Researcher: How does a small binder grip a surface that mixes oily side chains, charges and exposed backbone? The target is the JAMM-motif proteasome lid subunit RPN8/RPN11: MPRSRVVSTVIEFTRAAYDAVVNHAVRGDPDEVCGVLAGTRADREDRESDADSGRNVDRESGAESGSDTNRGRSRVTEVRPAENVAETPETRYRIDPEEAVAVVESIENDGLDVVGFYHSHPAGPARPSGTDVARATWVGYSYAICALDGHPFVGSWRWRGEDGGFDREAVGIRSE

The starting binder, our first reference, has 64 residues: MKEKNLQFVRDLAREYGIDYLSEGEVQAILKQVGRRNPDFDMEDFEDIVENEALIREVIEEMAQ

The two are predicted to dock like this:
């Protein structure tokens, strides 16, 4: 019985972004690769355009054909590879903190959100490892894993903090 | 990757209900085949065809 059957959030990649993650993982095999996902992060609280909407007046029934597609939906439109500086890169990854800050700042200067991070598992499970759980720190962000032995090749989890752990997300791909 | 290599694997995946594979995903499948058969050359079309059974095994595992 699958325990992660209930999925509360979605991460959607453009085709190009999805392919960039997979291609990076394939090129890096047998080493883990890593990087930063950019686009639009769902439920970002500091987005100022929301302050203006206070109340849109429409209490219309949500009659659109059951579409709840924008709630909790992050979109990845760009991928920023980072160097894996771990001493044992076949089973571990590490992004240099100064590089991570620089990449995050570059993304935001380009007018995009950081959606989350990715890394690959050249071998091993298509899910976060114990080390991945122990090292996760970005609450509310997505952690995508490209598992070369898995299907789907790319899974994603939203980090909820030490108490909540990783919540699995649905992964979607747009043709644009 | 050679177009015929890509198309061969994509055609096999369709038999298992997988409508789309990116070039990177095809390469990942063929790398898995190479881990199971060390003599496999994933760039050689004849080797790809000769290893159809292993390719199907990987694809079938993916469809589960």
């Amino acid at each position: 019985m699958p325990r992660s059957r209930v999925v509360s959030t979605v991460i959607e990649f453009t085709r190009a972004a999805y392919d960039a993650v997979v291609n990076h993982a394939v090129r890096g095999d047998p080493d883990e690769v890593c990087g930063v996902l950019a686009g639009t992060r769902a439920d970002r609280e500091d987005r100022e355009s929301d302050a203006d909407s206070g109340r849109n007046v429409d209490r219309e029934s949500g009659a659109e054909s059951g579409s709840d597609t924008n709630r909790g939906r992050s979109r990845v439109t760009e991928v920023r590879p980072a160097e894996n500086v771990a001493e044992t890169p076949e089973t571990r990854y590490r992004i240099d903190p100064e590089e991570a800050v620089a990449v995050v700042e570059s993304i935001e200067n380009d007018g995009l959100d950081v959606v989350g991070f990715y890394h690959s598992h050249p071998a091993g499970p298509a899910r976060p490892s114990g080390t991945d759980v122990a090292r996760a720190t970005w609450v509310g962000y997505s952690y995508a894993i490209c598992a070369l032995d898995g299907h789907p090749f790319v899974g994603s989890w939203r980090w909820r903090g030490e108490d909540g752990g990783f919540d699995r997300e649905a992964v979607g791909i747009r043709s644009e | 990757m050679k177009e015929k290599n890509l198309q061969f694997v994509r055609d096999l995946a369709r038999e298992y209900g997988i409508d789309y594979l990116s070039e990177g995903e095809v390469q990942a499948i063929l790398k898995q085949v190479g881990r199971r058969n060390p003599d496999f050359d994933m760039e050689d079309f004849e080797d790809i065809v000769e290893n159809e059974a292993l390719i199907r095994e990987v694809i079938e595992e993916m469809a589960q």

Modeller: The site spans a helix and nearby strand and loop residues. Every structure and outcome here is computed, with no experimental confirmation.

Researcher: Binder E25 hydrogen-bonds to target Y18, A28 touches target F153, and K31 pairs with target D29. What would you expect from E25D, A28V and K31A?

Modeller: Roughly unchanged predicted binding, so the reference stays. D25 keeps the contacts, V28 adds target V22, and A31 loses the salt bridge. Gains and losses may cancel.

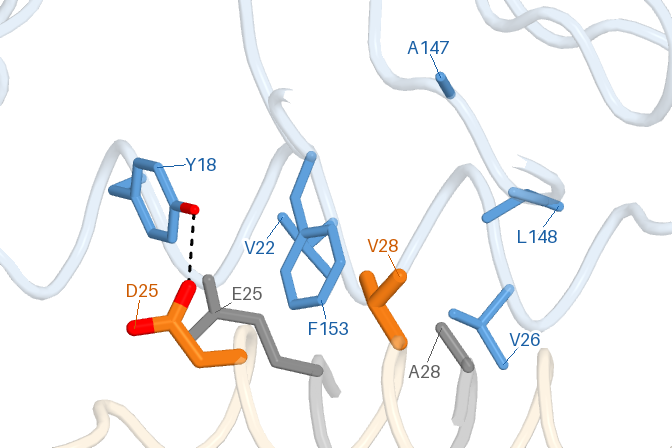
E25D and A28V near target Y18, V22 and F153, with old side chains gray, new ones orange and target residues blue. In every panel, a dashed line is a polar contact in that particular model; the text goes by what most predictions agree on, which may be fewer bonds.

Researcher: Binder I29, like A28, lies by target F153, though barely touching. Do A28G, I29L and K31R leave affinity intact?

Modeller: No, predicted affinity drops, and no reliable pose emerges. Glycine may loosen the binder's second helix, but no swap is isolated.

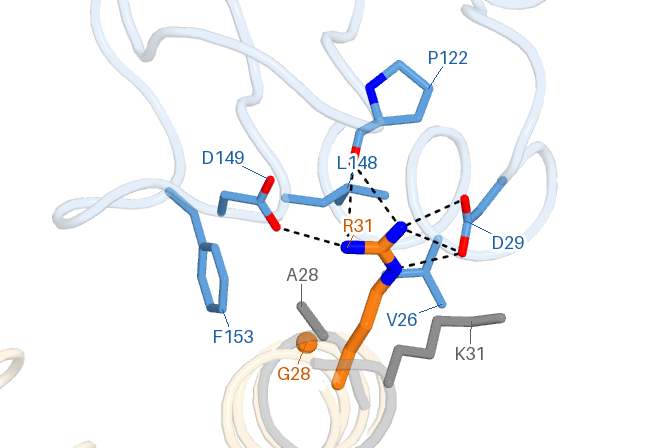
K31R and A28G near target V26, D29 and F153.

Researcher: Binder G24 grazes target V22, N23 and V26; R35 pairs with target D29 and D149 and bonds to P122's backbone. Evaluate G24Y with R35N.

Modeller: A worse binder is predicted, with no dependable placement. Tyrosine may crowd the target helix, and asparagine cannot form salt bridges.

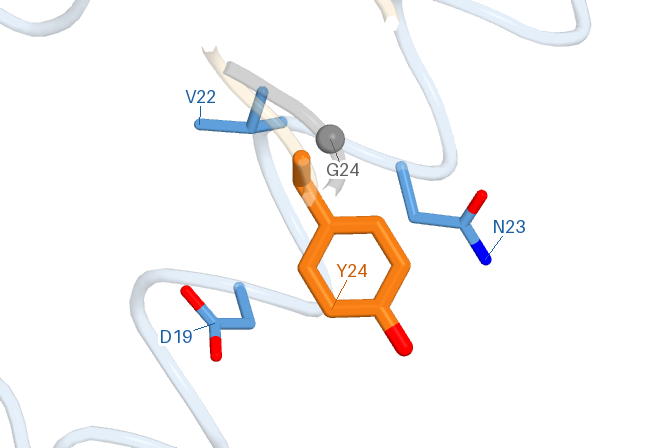
G24Y near target D19, V22 and N23.

Researcher: Binder S22 hydrogen-bonds to target D19, while A28 and K31 meet target F153 and D29. Does the S22Y, A28G, K31L variant hold on more tightly?

Modeller: Seemingly not; its predicted grip loosens and its pose is uncertain. Glycine at 28 is again a suspect.

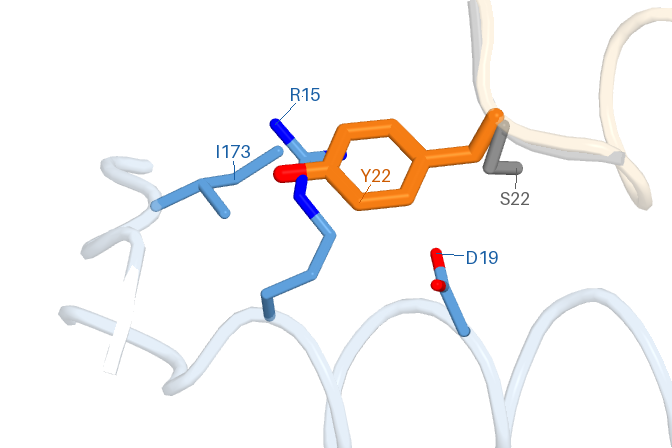
S22Y, laid onto the earlier pose, near target R15 and D19.

Researcher: Binder Q27 rests on target V26, A28 on F153, and E43 has no steady partner. How do Q27E, A28I and E43Y affect the favourability of binding?

Modeller: It rises greatly in the prediction, making this the reference. I28 reaches target V26, L148 and F153, and binder Q32 adds a bond to target G150's backbone. E27 keeps its contact and Y43 finds none. Isoleucine filling an oily hollow is the likeliest explanation, though unproven.

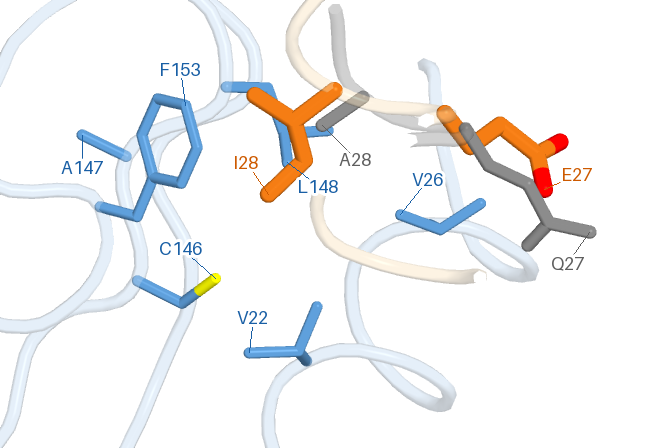
A28I and Q27E near target V26, L148 and F153.

Researcher: Binder E25 meets target Y18 and F153, and R35 bridges target D29 and D149. What would you expect from E25R with R35E?

Modeller: Much weaker predicted binding, without a credible pose. Both reversals could bring like charges together: R25 near target R15, and E35 between the aspartates.

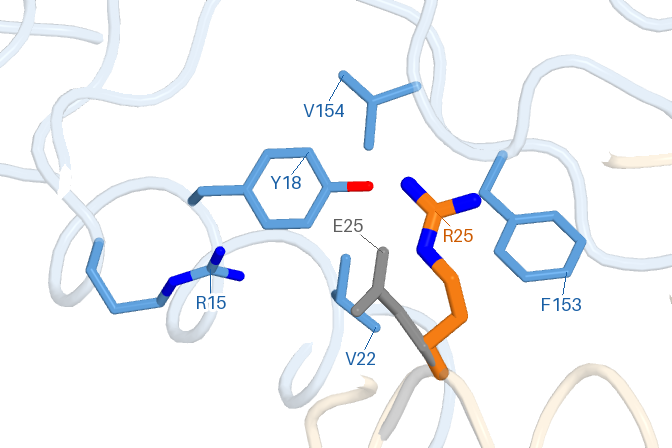
E25R, laid onto the earlier pose, near target R15 and Y18.

Researcher: Binder I29 now leans on target F153, R35 holds those aspartates, and E61 brushes target H151. Does affinity survive I29A, R35Q and E61L?

Modeller: No, predicted affinity falls sharply. L61 lies against H151, but A29 hardly reaches F153. Q35 still touches D149, yet loses both salt bridges and the backbone bond, suggesting that arginine's charge and reach matter.

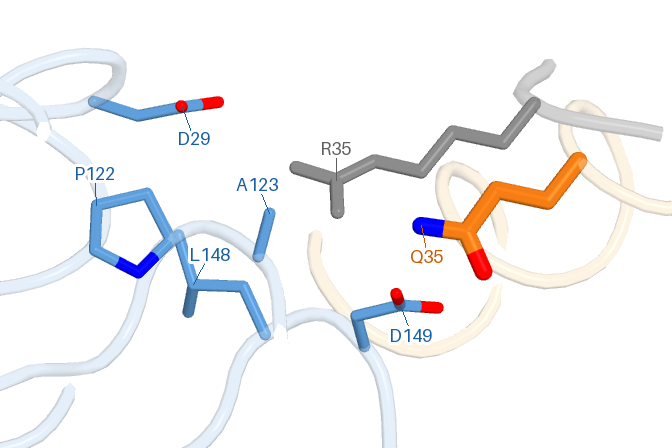
R35Q near target D29, P122 and D149.

Researcher: Binder V58 skims target H151, and I59 has no steady contact. Evaluate V58I with I59L.

Modeller: A better binder by prediction, and the new reference. Neither new residue touches the target steadily, so contacts don't explain the gain.

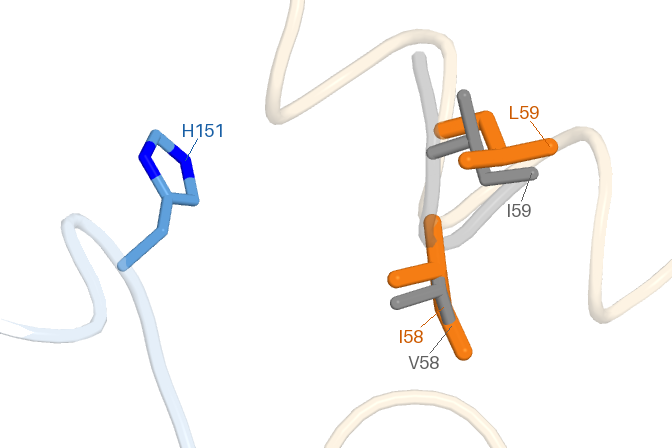
V58I and I59L near target H151.

Researcher: Binder E27 touches target V26, I28 fills the hollow, and Q32 bonds to the backbone of target L148 and G150. Do E27Q, I28Y and Q32M tighten the hold?

Modeller: Seemingly not; the modelled grip loosens greatly, with no trustworthy pose. Tyrosine may be too bulky, and methionine cannot make glutamine's hydrogen bonds.

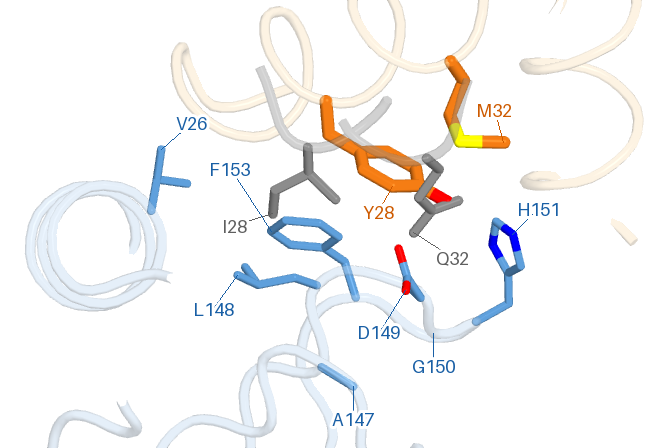
I28Y and Q32M near target L148, G150 and F153.

Researcher: Binder S22 now grazes target D19, M62 rests on target F153, and A63 lacks a partner. How do S22G, M62E and A63V affect favourability?

Modeller: The predicted favourability goes up, and all three join the reference. E62 hydrogen-bonds to target H151 and F153's backbone while lying against P152 and F153. Binder Q32 also bonds to H151. G22 barely makes contact and V63 makes none, so the new polar bonds plausibly explain the gain.

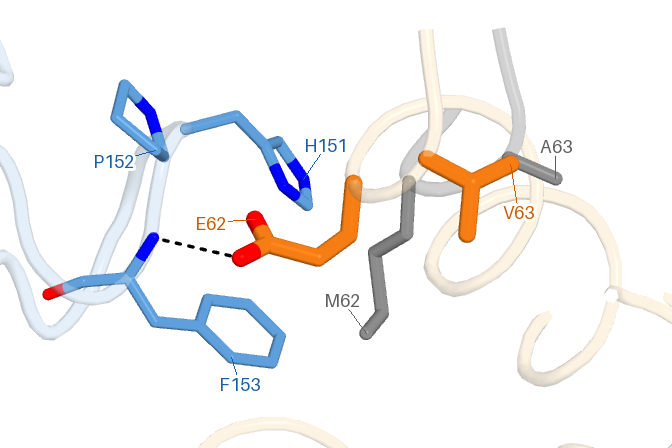
M62E and A63V near target H151, P152 and F153.

Researcher: Binder E23 has no steady contact, E25 now also pairs with target R15, and I28 occupies the hollow. What would you expect from E23K, E25D and I28F?

Modeller: Far weaker predicted binding, and no settled pose. D25 was tolerated in an earlier combination, so I suspect the ring at 28, though E23K could contribute.

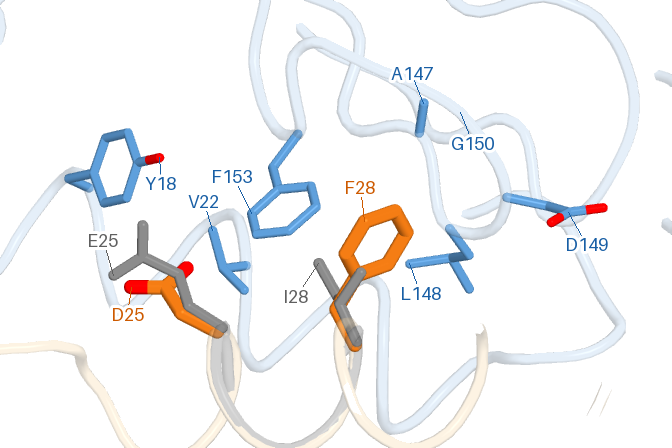
I28F and E25D, laid onto the earlier pose, near target Y18, L148 and F153.

Researcher: Binder Q32 bonds to target L148, G150 and H151, and I58 now touches target F153. Do Q32D and I58D leave affinity intact?

Modeller: No, computed affinity drops steeply, and placement is unreliable. D32 cannot donate hydrogen bonds to backbone carbonyls and may repel target D149; D58 would put charge on an oily contact.

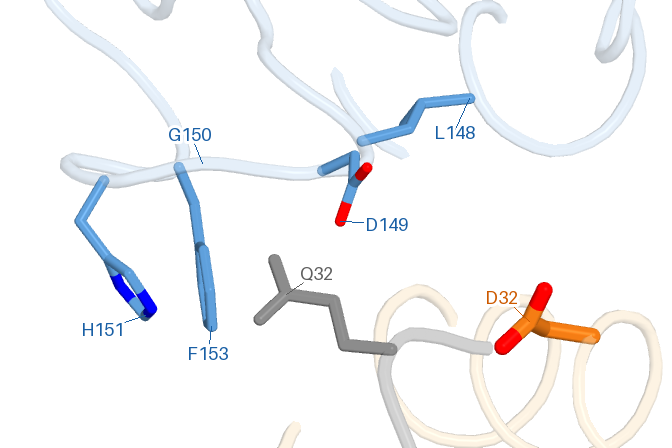
Q32D, laid onto the earlier pose, near target L148, D149 and G150.

Researcher: Binder I28, I29 and I58 all touch target F153. Evaluate I28G, I29V and I58L.

Modeller: A far worse binder is predicted, with no convincing pose. Shrinking 28 and 29 probably strips packing from that ring.

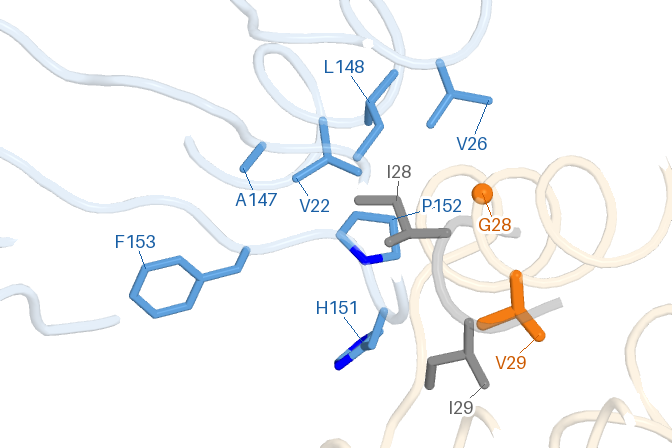
I28G and I29V near target V26, L148 and F153.

Researcher: Binder E25 and R35 pair with target R15, D29 and D149, and E62 bonds to target H151. Do E25M, R35M and E62Y hold on more tightly?

Modeller: Seemingly not; the predicted grip is far looser and the pose unresolved. Methionine has length but no charge, so lost salt bridges are a reasonable guess.

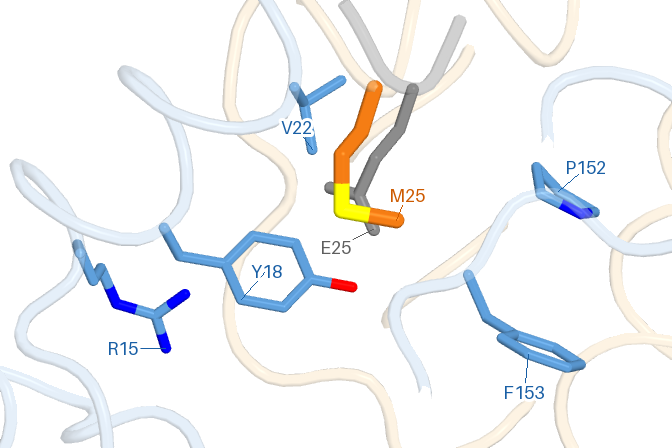
E25M near target R15, Y18 and F153.

Researcher: Binder Q32 and E62 both bond to target H151 and nearby backbone. How is favourability affected by Q32R with E62I?

Modeller: It goes far down in the prediction. R32 bonds to the backbone of target A147, L148 and G150, but neither residue bonds to H151, and I62 only touches F153. Binder I58 and E61 lose their contacts too, so the third helix may be less well anchored.

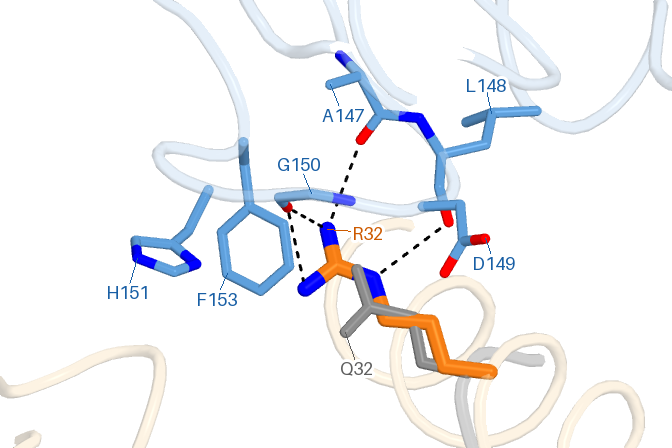
Q32R near target A147, L148, G150 and H151.

Researcher: Binder E27 touches target V26, E61 touches H151, and E62 spans H151 to F153. What would you expect from E27Y, E61L and E62S?

Modeller: Weaker predicted binding. Y27 adds a hydrogen bond to target D29, but binder R35 loses its salt bridge there. L61 and S62 still meet H151, yet serine seems too short to reach P152 and F153.

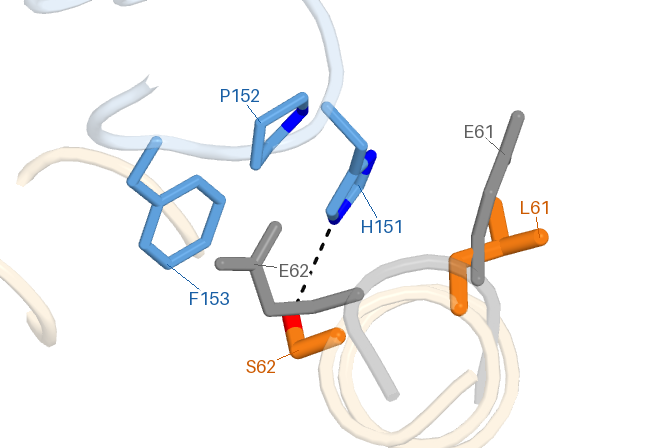
E62S and E61L near target H151, P152 and F153.

Researcher: Which design comes out best?

Modeller: The one carrying S22G, Q27E, A28I, E43Y, V58I, I59L, M62E and A63V, predicted to bind far better than the start: MKEKNLQFVRDLAREYGIDYLGEGEVEIILKQVGRRNPDFDMYDFEDIVENEALIREILEEEVQ

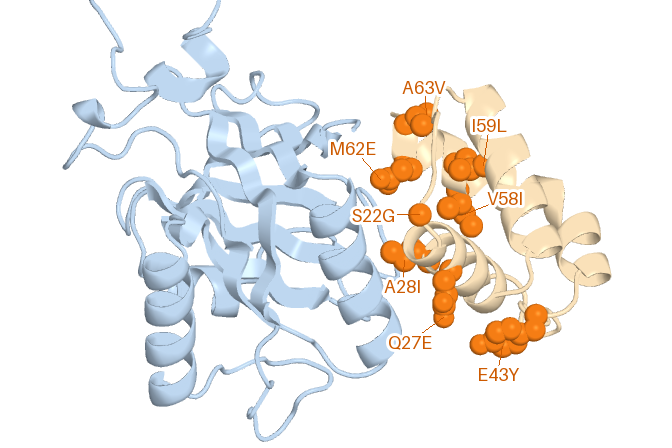
The final complex, with the target pale blue, the binder pale orange and changed side chains as orange spheres.

Researcher: What does this target want from a binder?

Modeller: The predictions favor an oily centre: isoleucine at binder 28 against target V26, L148 and F153, with I29 and I58 also on F153. Around it they favor matched polar groups: binder E25 for target R15 and Y18, R35 for D29 and D149, Q32 for the L148 to H151 loop, and E62 for H151 and F153's backbone. They disfavor glycine or aromatic rings at 28, charge at 32, reversed or removed charges at 25 and 35, and giving up glutamate at 62. Since swaps always come in groups, each preference remains an inference.